Q: What surface does the binder cover on this Pseudoalteromonas protein-tyrosine-phosphatase?

Target: MKVMFVCLGNICRSPTAHGIAIKLIRDSQLNQVTVTSSGTASYHVGSPPDKRATEYALSKGVDLSVLRAQQLQKADFYEQDLILVMDQSNYENALALRPADATAKVEKLLWYYPNCPFEDVPDPYYGEDEGFAQVFHLCEVAITHLLEDISKTR

Starting binder: SEEERRNRRLSLELYRKAKRLHKRMKREGKSKEEMKRLIKVMSEAYDLTPELEFDKAFKLVDDFEKEVF

Co-folded model of the target and the binder:
Amino acid sequence: MKVMFVCLGNICRSPTAHGIAIKLIRDSQLNQVTVTSSGTASYHVGSPPDKRATEYALSKGVDLSVLRAQQLQKADFYEQDLILVMDQSNYENALALRPADATAKVEKLLWYYPNCPFEDVPDPYYGEDEGFAQVFHLCEVAITHLLEDISKTR
Amino acid sequence: SEEERRNRRLSLELYRKAKRLHKRMKREGKSKEEMKRLIKVMSEAYDLTPELEFDKAFKLVDDFEKEVF
């Protein structure tokens, strides 16, 4: 099963989700699941994740350093099984790009967080360091449940 | 259910409280070390919310607030 995490720039939120998923897949030996990430915009393509996101994730045992920003493309909607967006704007932009005959499902990441108090993963880019802790927590809970759901359908 | 609504409300209250505390500490010029300690406290408190351990989560934040003010 191929899963792609998507945010705006692919330097804060979706790399955090991507790195968490890599670690949880490895720790649970879920070899049938592969993950990647992208952004709806192109202006950070090729960049490593935001330093603040990288430092916070590392403090939680998640290494983002090898990840590089890429842009969500029409081909992804044929290659991926599941595209998980961070917020409503990402959702709308992904659906606007999605070809009518594509097979990928586009969903919000937080739909996998039972009783989540938030609709969206907030963008921490213009905020303070506490936003990265919030982003990490929201992603971690949602992805834990996502991987549990995937493992039960097998 | 009423229980699910209560848990969602308590989670929101915790996030809002931690965010307000962070803003206050930044505004009052708390040290980098104190801000890092807050982030660790927030991480620990947030990790308790899926466990439904809200009393413990709020206590962690409240105790830290009293320590720094």

A: Binder helix 1 runs from the target's N115–F118 loop to an acidic stretch, E128–E130. Helix 2 lies against the target's Y56, K60 and H137. All structures and effects on binding here are computed, not measured.

Q: With the start as the working design, what does L12V/K19E do?

A: It ranks far worse, with no reliable pose. Binder L12 rests on the target's P117 and F118, which a shorter valine may not reach. K19 grazes the target's E130, so glutamate could bring repulsion. Either substitution may be responsible.

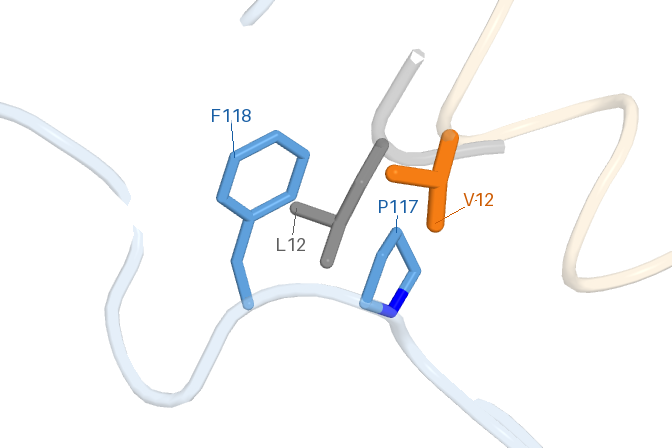
L12V beside target P117 and F118, with the old side chain gray, the new one orange and target residues blue. Throughout, dashed lines are the polar contacts of just the one model drawn; the text follows the consensus of the predictions, so the two can differ.

Q: What about E4R/H22Y/P50F?

A: This variant scores far below the start. Originally, binder E4 touches target N115, H22 lies against E128 and E130 while hydrogen-bonding to D129, and P50 meets H137. The new placement is too uncertain to single out a cause.

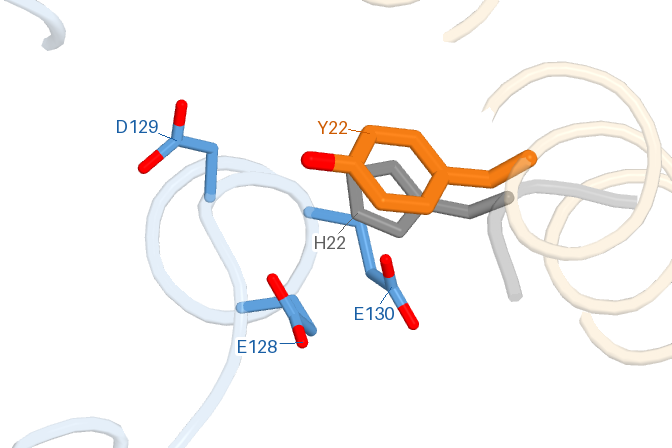
H22Y beside target E128, D129 and E130.

Q: And A18I?

A: It is predicted to bind far worse, without settling into a clear position. Binder A18 has no consistent target contact, so contacts offer no explanation. A bulky, branched side chain might disturb the binder's own packing.

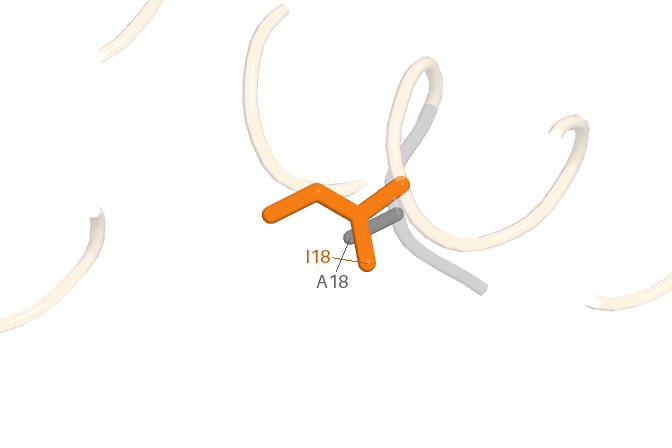
A18I, with no target residue close enough to draw.

Q: How does I39W/S43Y fare?

A: The modelled interaction gets much weaker, and the pose is uncertain. On helix 2, I39 fits against target Y56, D129 and E130, while S43 hydrogen-bonds to Y56 and K60. Two large rings may overcrowd this area.

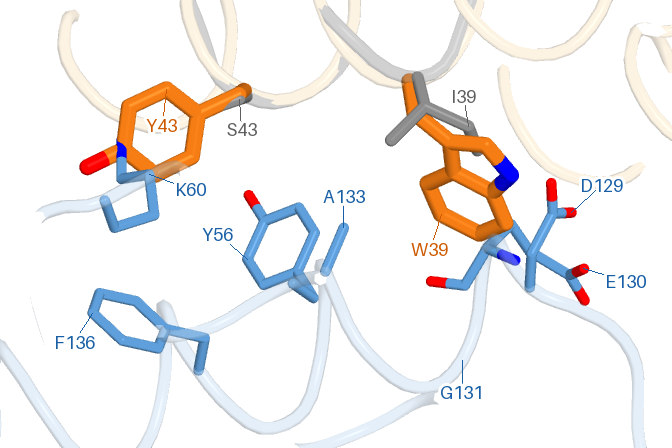
I39W/S43Y overlaid on the earlier pose, near target Y56, K60, D129 and E130.

Q: What happens with Y46S?

A: It ranks far worse. The binder's tyrosine leans on target H137, and serine probably leaves a gap there, though no dependable pose shows it.

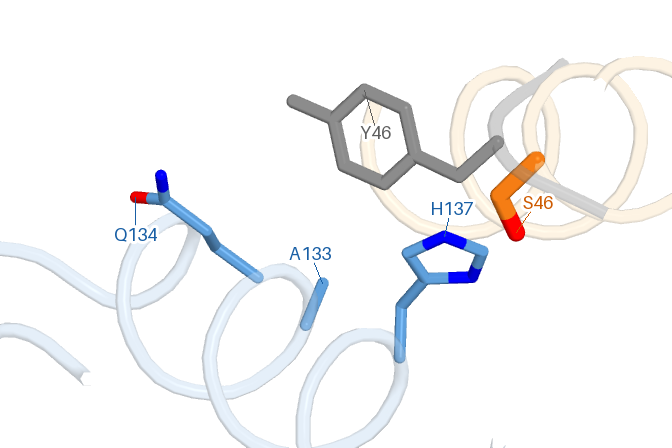
Y46S overlaid on the earlier pose, near target A133, Q134 and H137.

Q: And H22Y/M42I?

A: This pair ranks better and becomes the working design. Y22 gives up histidine's hydrogen bond to target D129 but lies across E128, D129 and E130. I42 only brushes E130 and A133, where methionine pressed on E130. Elsewhere, binder Y46 gains Q134 and L12 loses P117. The broader ring may help, but neither substitution is tested alone.

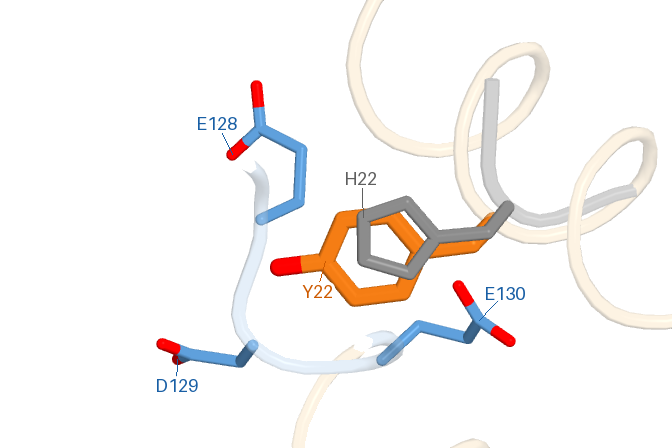
H22Y against target E128, D129 and E130.

Q: What does P50F do on that background?

A: It is predicted to stabilize the complex and is carried forward. Proline touched target H137, whereas phenylalanine reaches V141 and T144, plausibly burying more nonpolar surface. Binder L12 regains P117, Y15 adds contact with L138 and a hydrogen bond to Y113, and Y46 loses Q134.

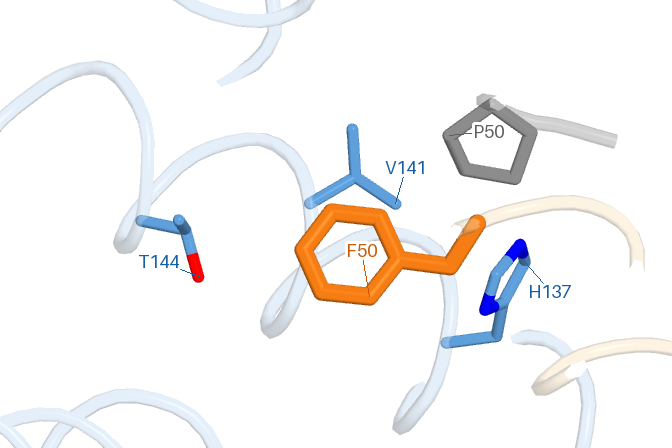
P50F with target H137, V141 and T144.

Q: What about E4R alone?

A: It scores far below the working design, with no trustworthy pose. Binder E4's contact with target N115 does not explain why reversing the charge matters so much. Still, E4R could account for the earlier E4R/H22Y/P50F result, since the working design now contains the other two substitutions.

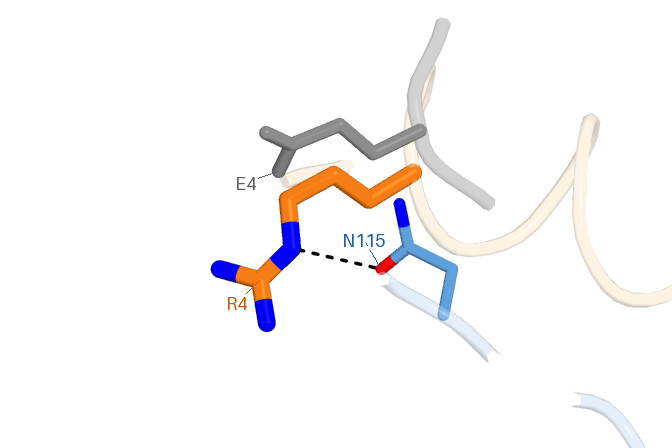
E4R beside target N115.

Q: How does Y22S/I42G/S43Q do?

A: It is predicted to destabilize the complex severely, leaving the placement unclear. Serine removes the ring covering target E128 and E130, glycine may loosen helix 2, and glutamine may be too long for S43's hydrogen bonds to Y56 and K60. These effects cannot be separated.

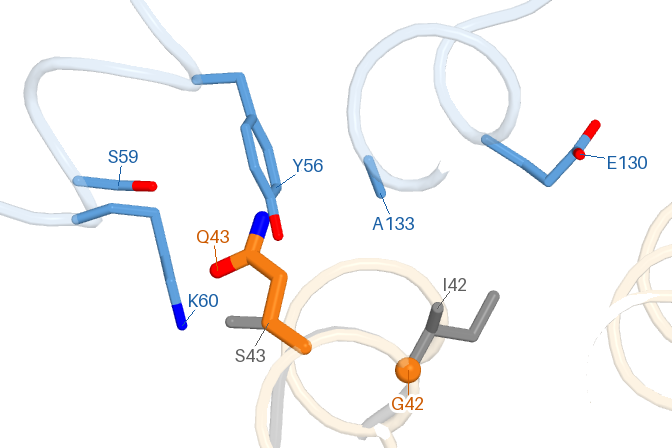
S43Q and I42G overlaid on the earlier pose, near target Y56, K60, E130 and A133.

Q: And K19R/S43A?

A: The variant ranks far worse and has no convincing pose. Binder K19 now rests on target E130, and arginine keeps its charge but changes its shape. Alanine removes the hydroxyl that bonds to Y56 and K60, a plausible but unisolated cause.

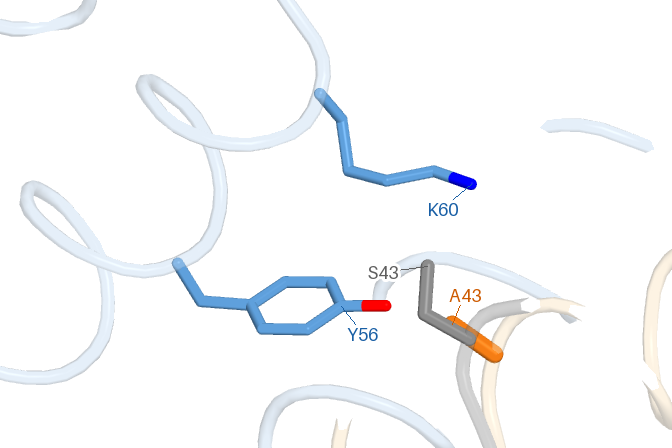
S43A beside target Y56 and K60.

Q: What comes of E4L/R8V/Y46N?

A: Predicted binding is far worse, and the placement is doubtful. Binder E4 and R8 both touch target N115, with R8 extending along C116 and P117, while Y46 covers A133 and H137. Shorter side chains at 8 and 46 could weaken both helices' hold.

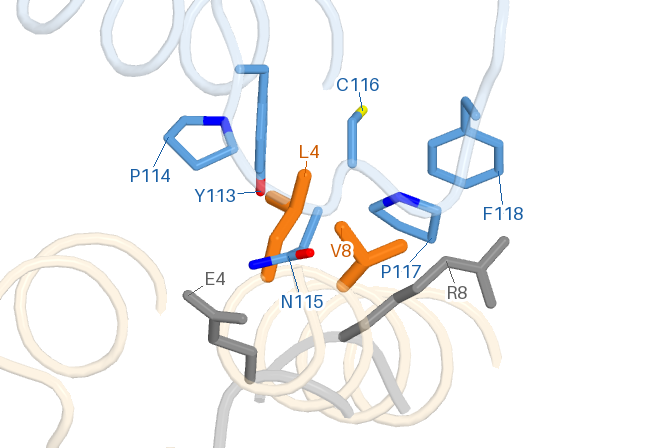
R8V and E4L overlaid on the earlier pose, near target N115, C116 and P117.

Q: What about Y46F?

A: It scores far below the working design, with no reliable pose. Phenylalanine keeps the ring that meets target A133 and H137, so the hydroxyl seems to matter, although no hydrogen bond to the target explains why. Together with Y46S, this suggests that both ring and hydroxyl are needed.

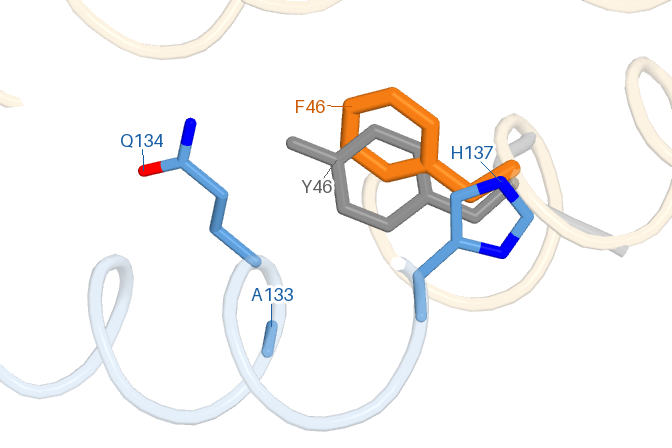
Y46F overlaid on the earlier pose, near target A133, Q134 and H137.

Q: And S11Y/F58L/V61I?

A: The modelled interaction gets stronger, making this the working design. S11 touched only target P117, while Y11 also reaches F118 and L138, a nonpolar patch suited to a ring. Positions 58 and 61, on helix 3, make no lasting target contact before or after, but could contribute indirectly.

Binder E4 gains a backbone hydrogen bond to N115, and Y46 regains Q134. Y15 loses P117 and its hydrogen bonds to Y113 and H137.

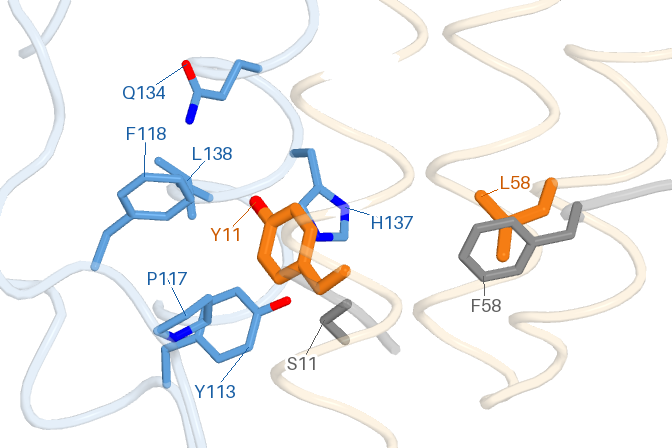
S11Y and F58L, with target residues including P117, F118 and L138.

Q: What does S43H do?

A: It ranks far worse, with the binder's position unresolved. Serine sits against target Y56 and hydrogen-bonds to it and K60. Histidine can also form hydrogen bonds, but probably not in that space. A need for a small hydroxyl would also fit the tyrosine, glutamine and alanine variants.

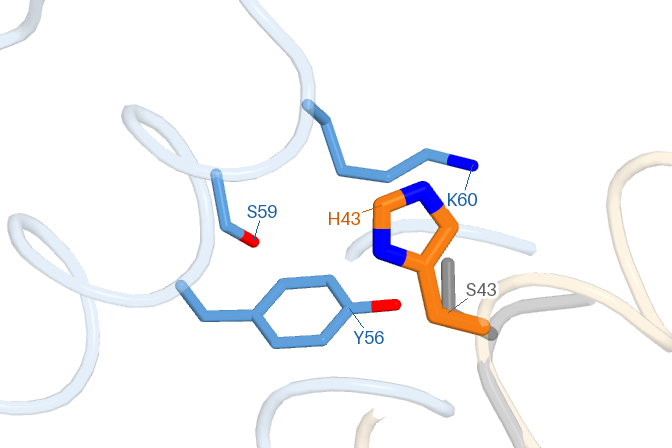
S43H beside target Y56, S59 and K60.

Q: How about E4Q/L12F/D47A?

A: This is predicted to bind far worse, and no clear pose emerges. Alanine removes binder D47's salt bridge to target K60, though it also removes a like charge near E140. Phenylalanine may fit P117 and F118 less well than leucine, and glutamine neutralizes the residue beside N115. Any could contribute.

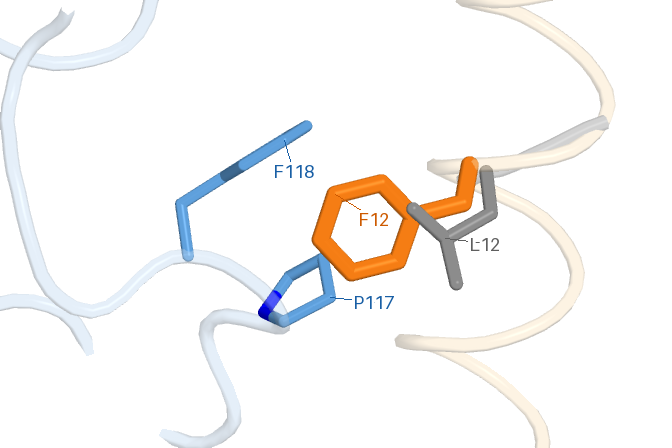
L12F overlaid on the earlier pose, near target P117 and F118.

Q: And Y15F/I39F/D47E?

A: It scores far below the working design, with an uncertain placement. Binder Y15, against target F118 and Q134, loses its hydroxyl. A ring replaces I39 beside Y56, D129 and E130, and a longer acid may misalign the K60 salt bridge. The cause remains open.

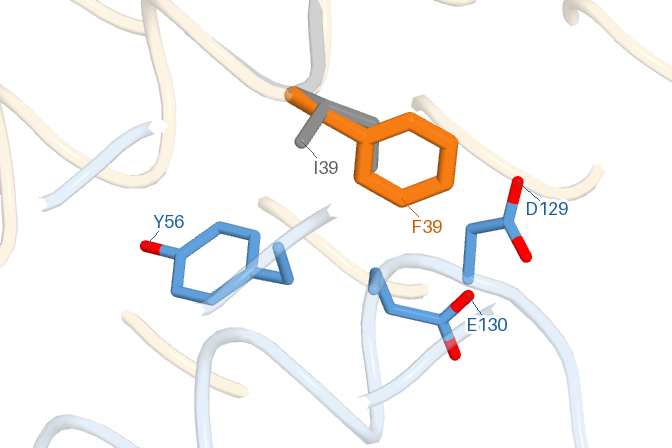
I39F overlaid on the earlier pose, near target Y56, D129 and E130.

Q: What happens with R8Y/Y46M?

A: The modelled interaction becomes far weaker, with no dependable pose. Binder R8 hydrogen-bonds to target N115 and lies along P117, which a stiff ring may not manage. Methionine removes the tyrosine spanning A133, Q134 and H137, and no other replacement there has been tolerated.

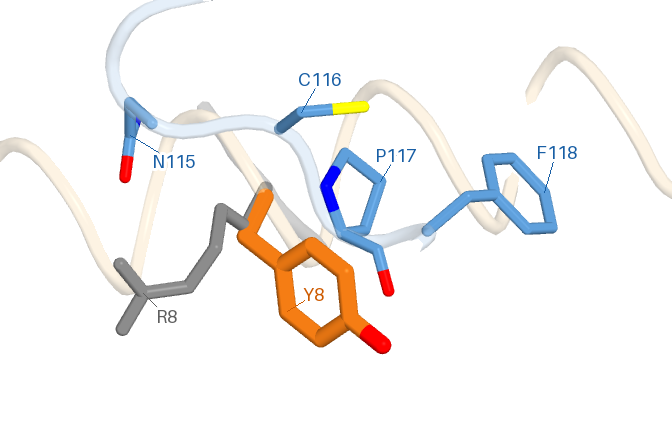
R8Y overlaid on the earlier pose, near target N115, C116, P117 and F118.

Q: What about I39D?

A: It is predicted to destabilize the complex greatly, leaving the pose in doubt. Aspartate replaces a nonpolar contact with target Y56 and would put negative charge beside D129 and E130. Along with the tryptophan and phenylalanine variants, this suggests a site suited to a medium-sized aliphatic residue.

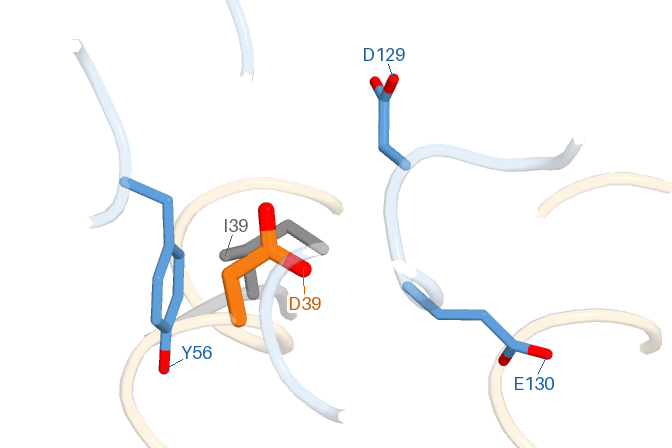
I39D beside target Y56, D129 and E130.

Q: And K26P?

A: It ranks worse. Binder K26 forms a salt bridge with target E128, whereas proline makes no stable contact and may strain helix 1. Y22 gains a hydrogen bond to D129, apparently too little to compensate, so lysine stays.

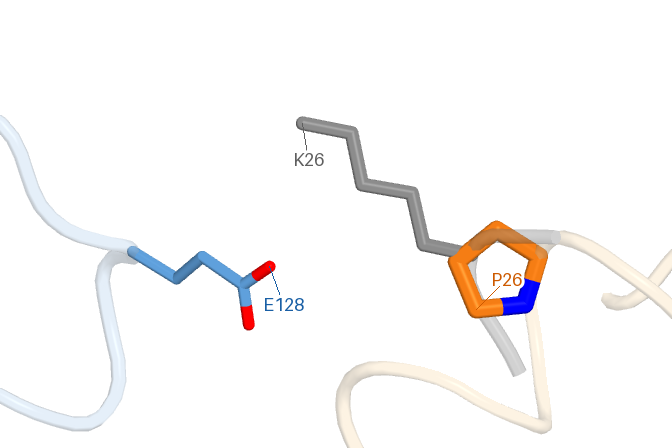
K26P near target E128.

Q: Which design ranks best overall?

A: The one carrying S11Y/H22Y/M42I/P50F/F58L/V61I. It ranks far better than the start, and its interface is predicted with confidence.

Final binder: SEEERRNRRLYLELYRKAKRLYKRMKREGKSKEEMKRLIKVISEAYDLTFELEFDKALKLIDDFEKEVF

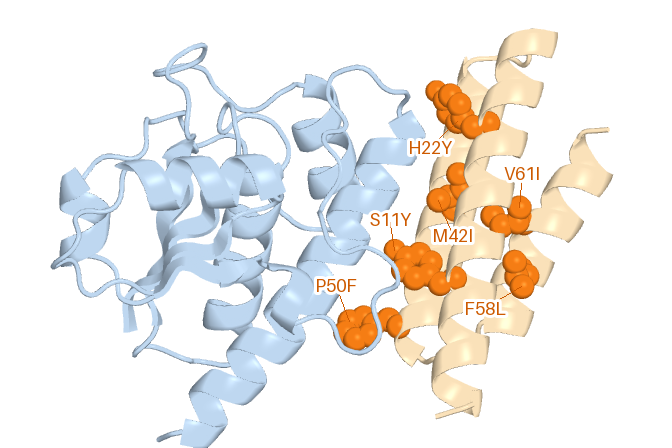
The final complex, with the target pale blue, the binder pale orange and side chains that differ from the start as orange spheres.

Q: What does this target want from a binder?

A: The predictions favor aromatic residues over its exposed nonpolar surface: phenylalanine at binder position 50 on V141 and T144, and tyrosine specifically at 46 on A133, Q134 and H137. Tyrosines at 11, against P117, F118 and L138, and at 22, across E128–E130, also look favorable, though each improves the ranking alongside other substitutions.

They also favor isoleucine at 39 against Y56, serine at 43 for Y56 and K60, lysine at 26 for E128, and glutamate at 4 by N115. R8, L12, Y15 and D47 complete the interface, but are only varied in combination, so their individual needs are less certain.

The substitutions to avoid, by these predictions, are arginine at 4, isoleucine at 18, proline at 26, an acid at 39, bulk at 43 and any loss of the ring or hydroxyl at 46.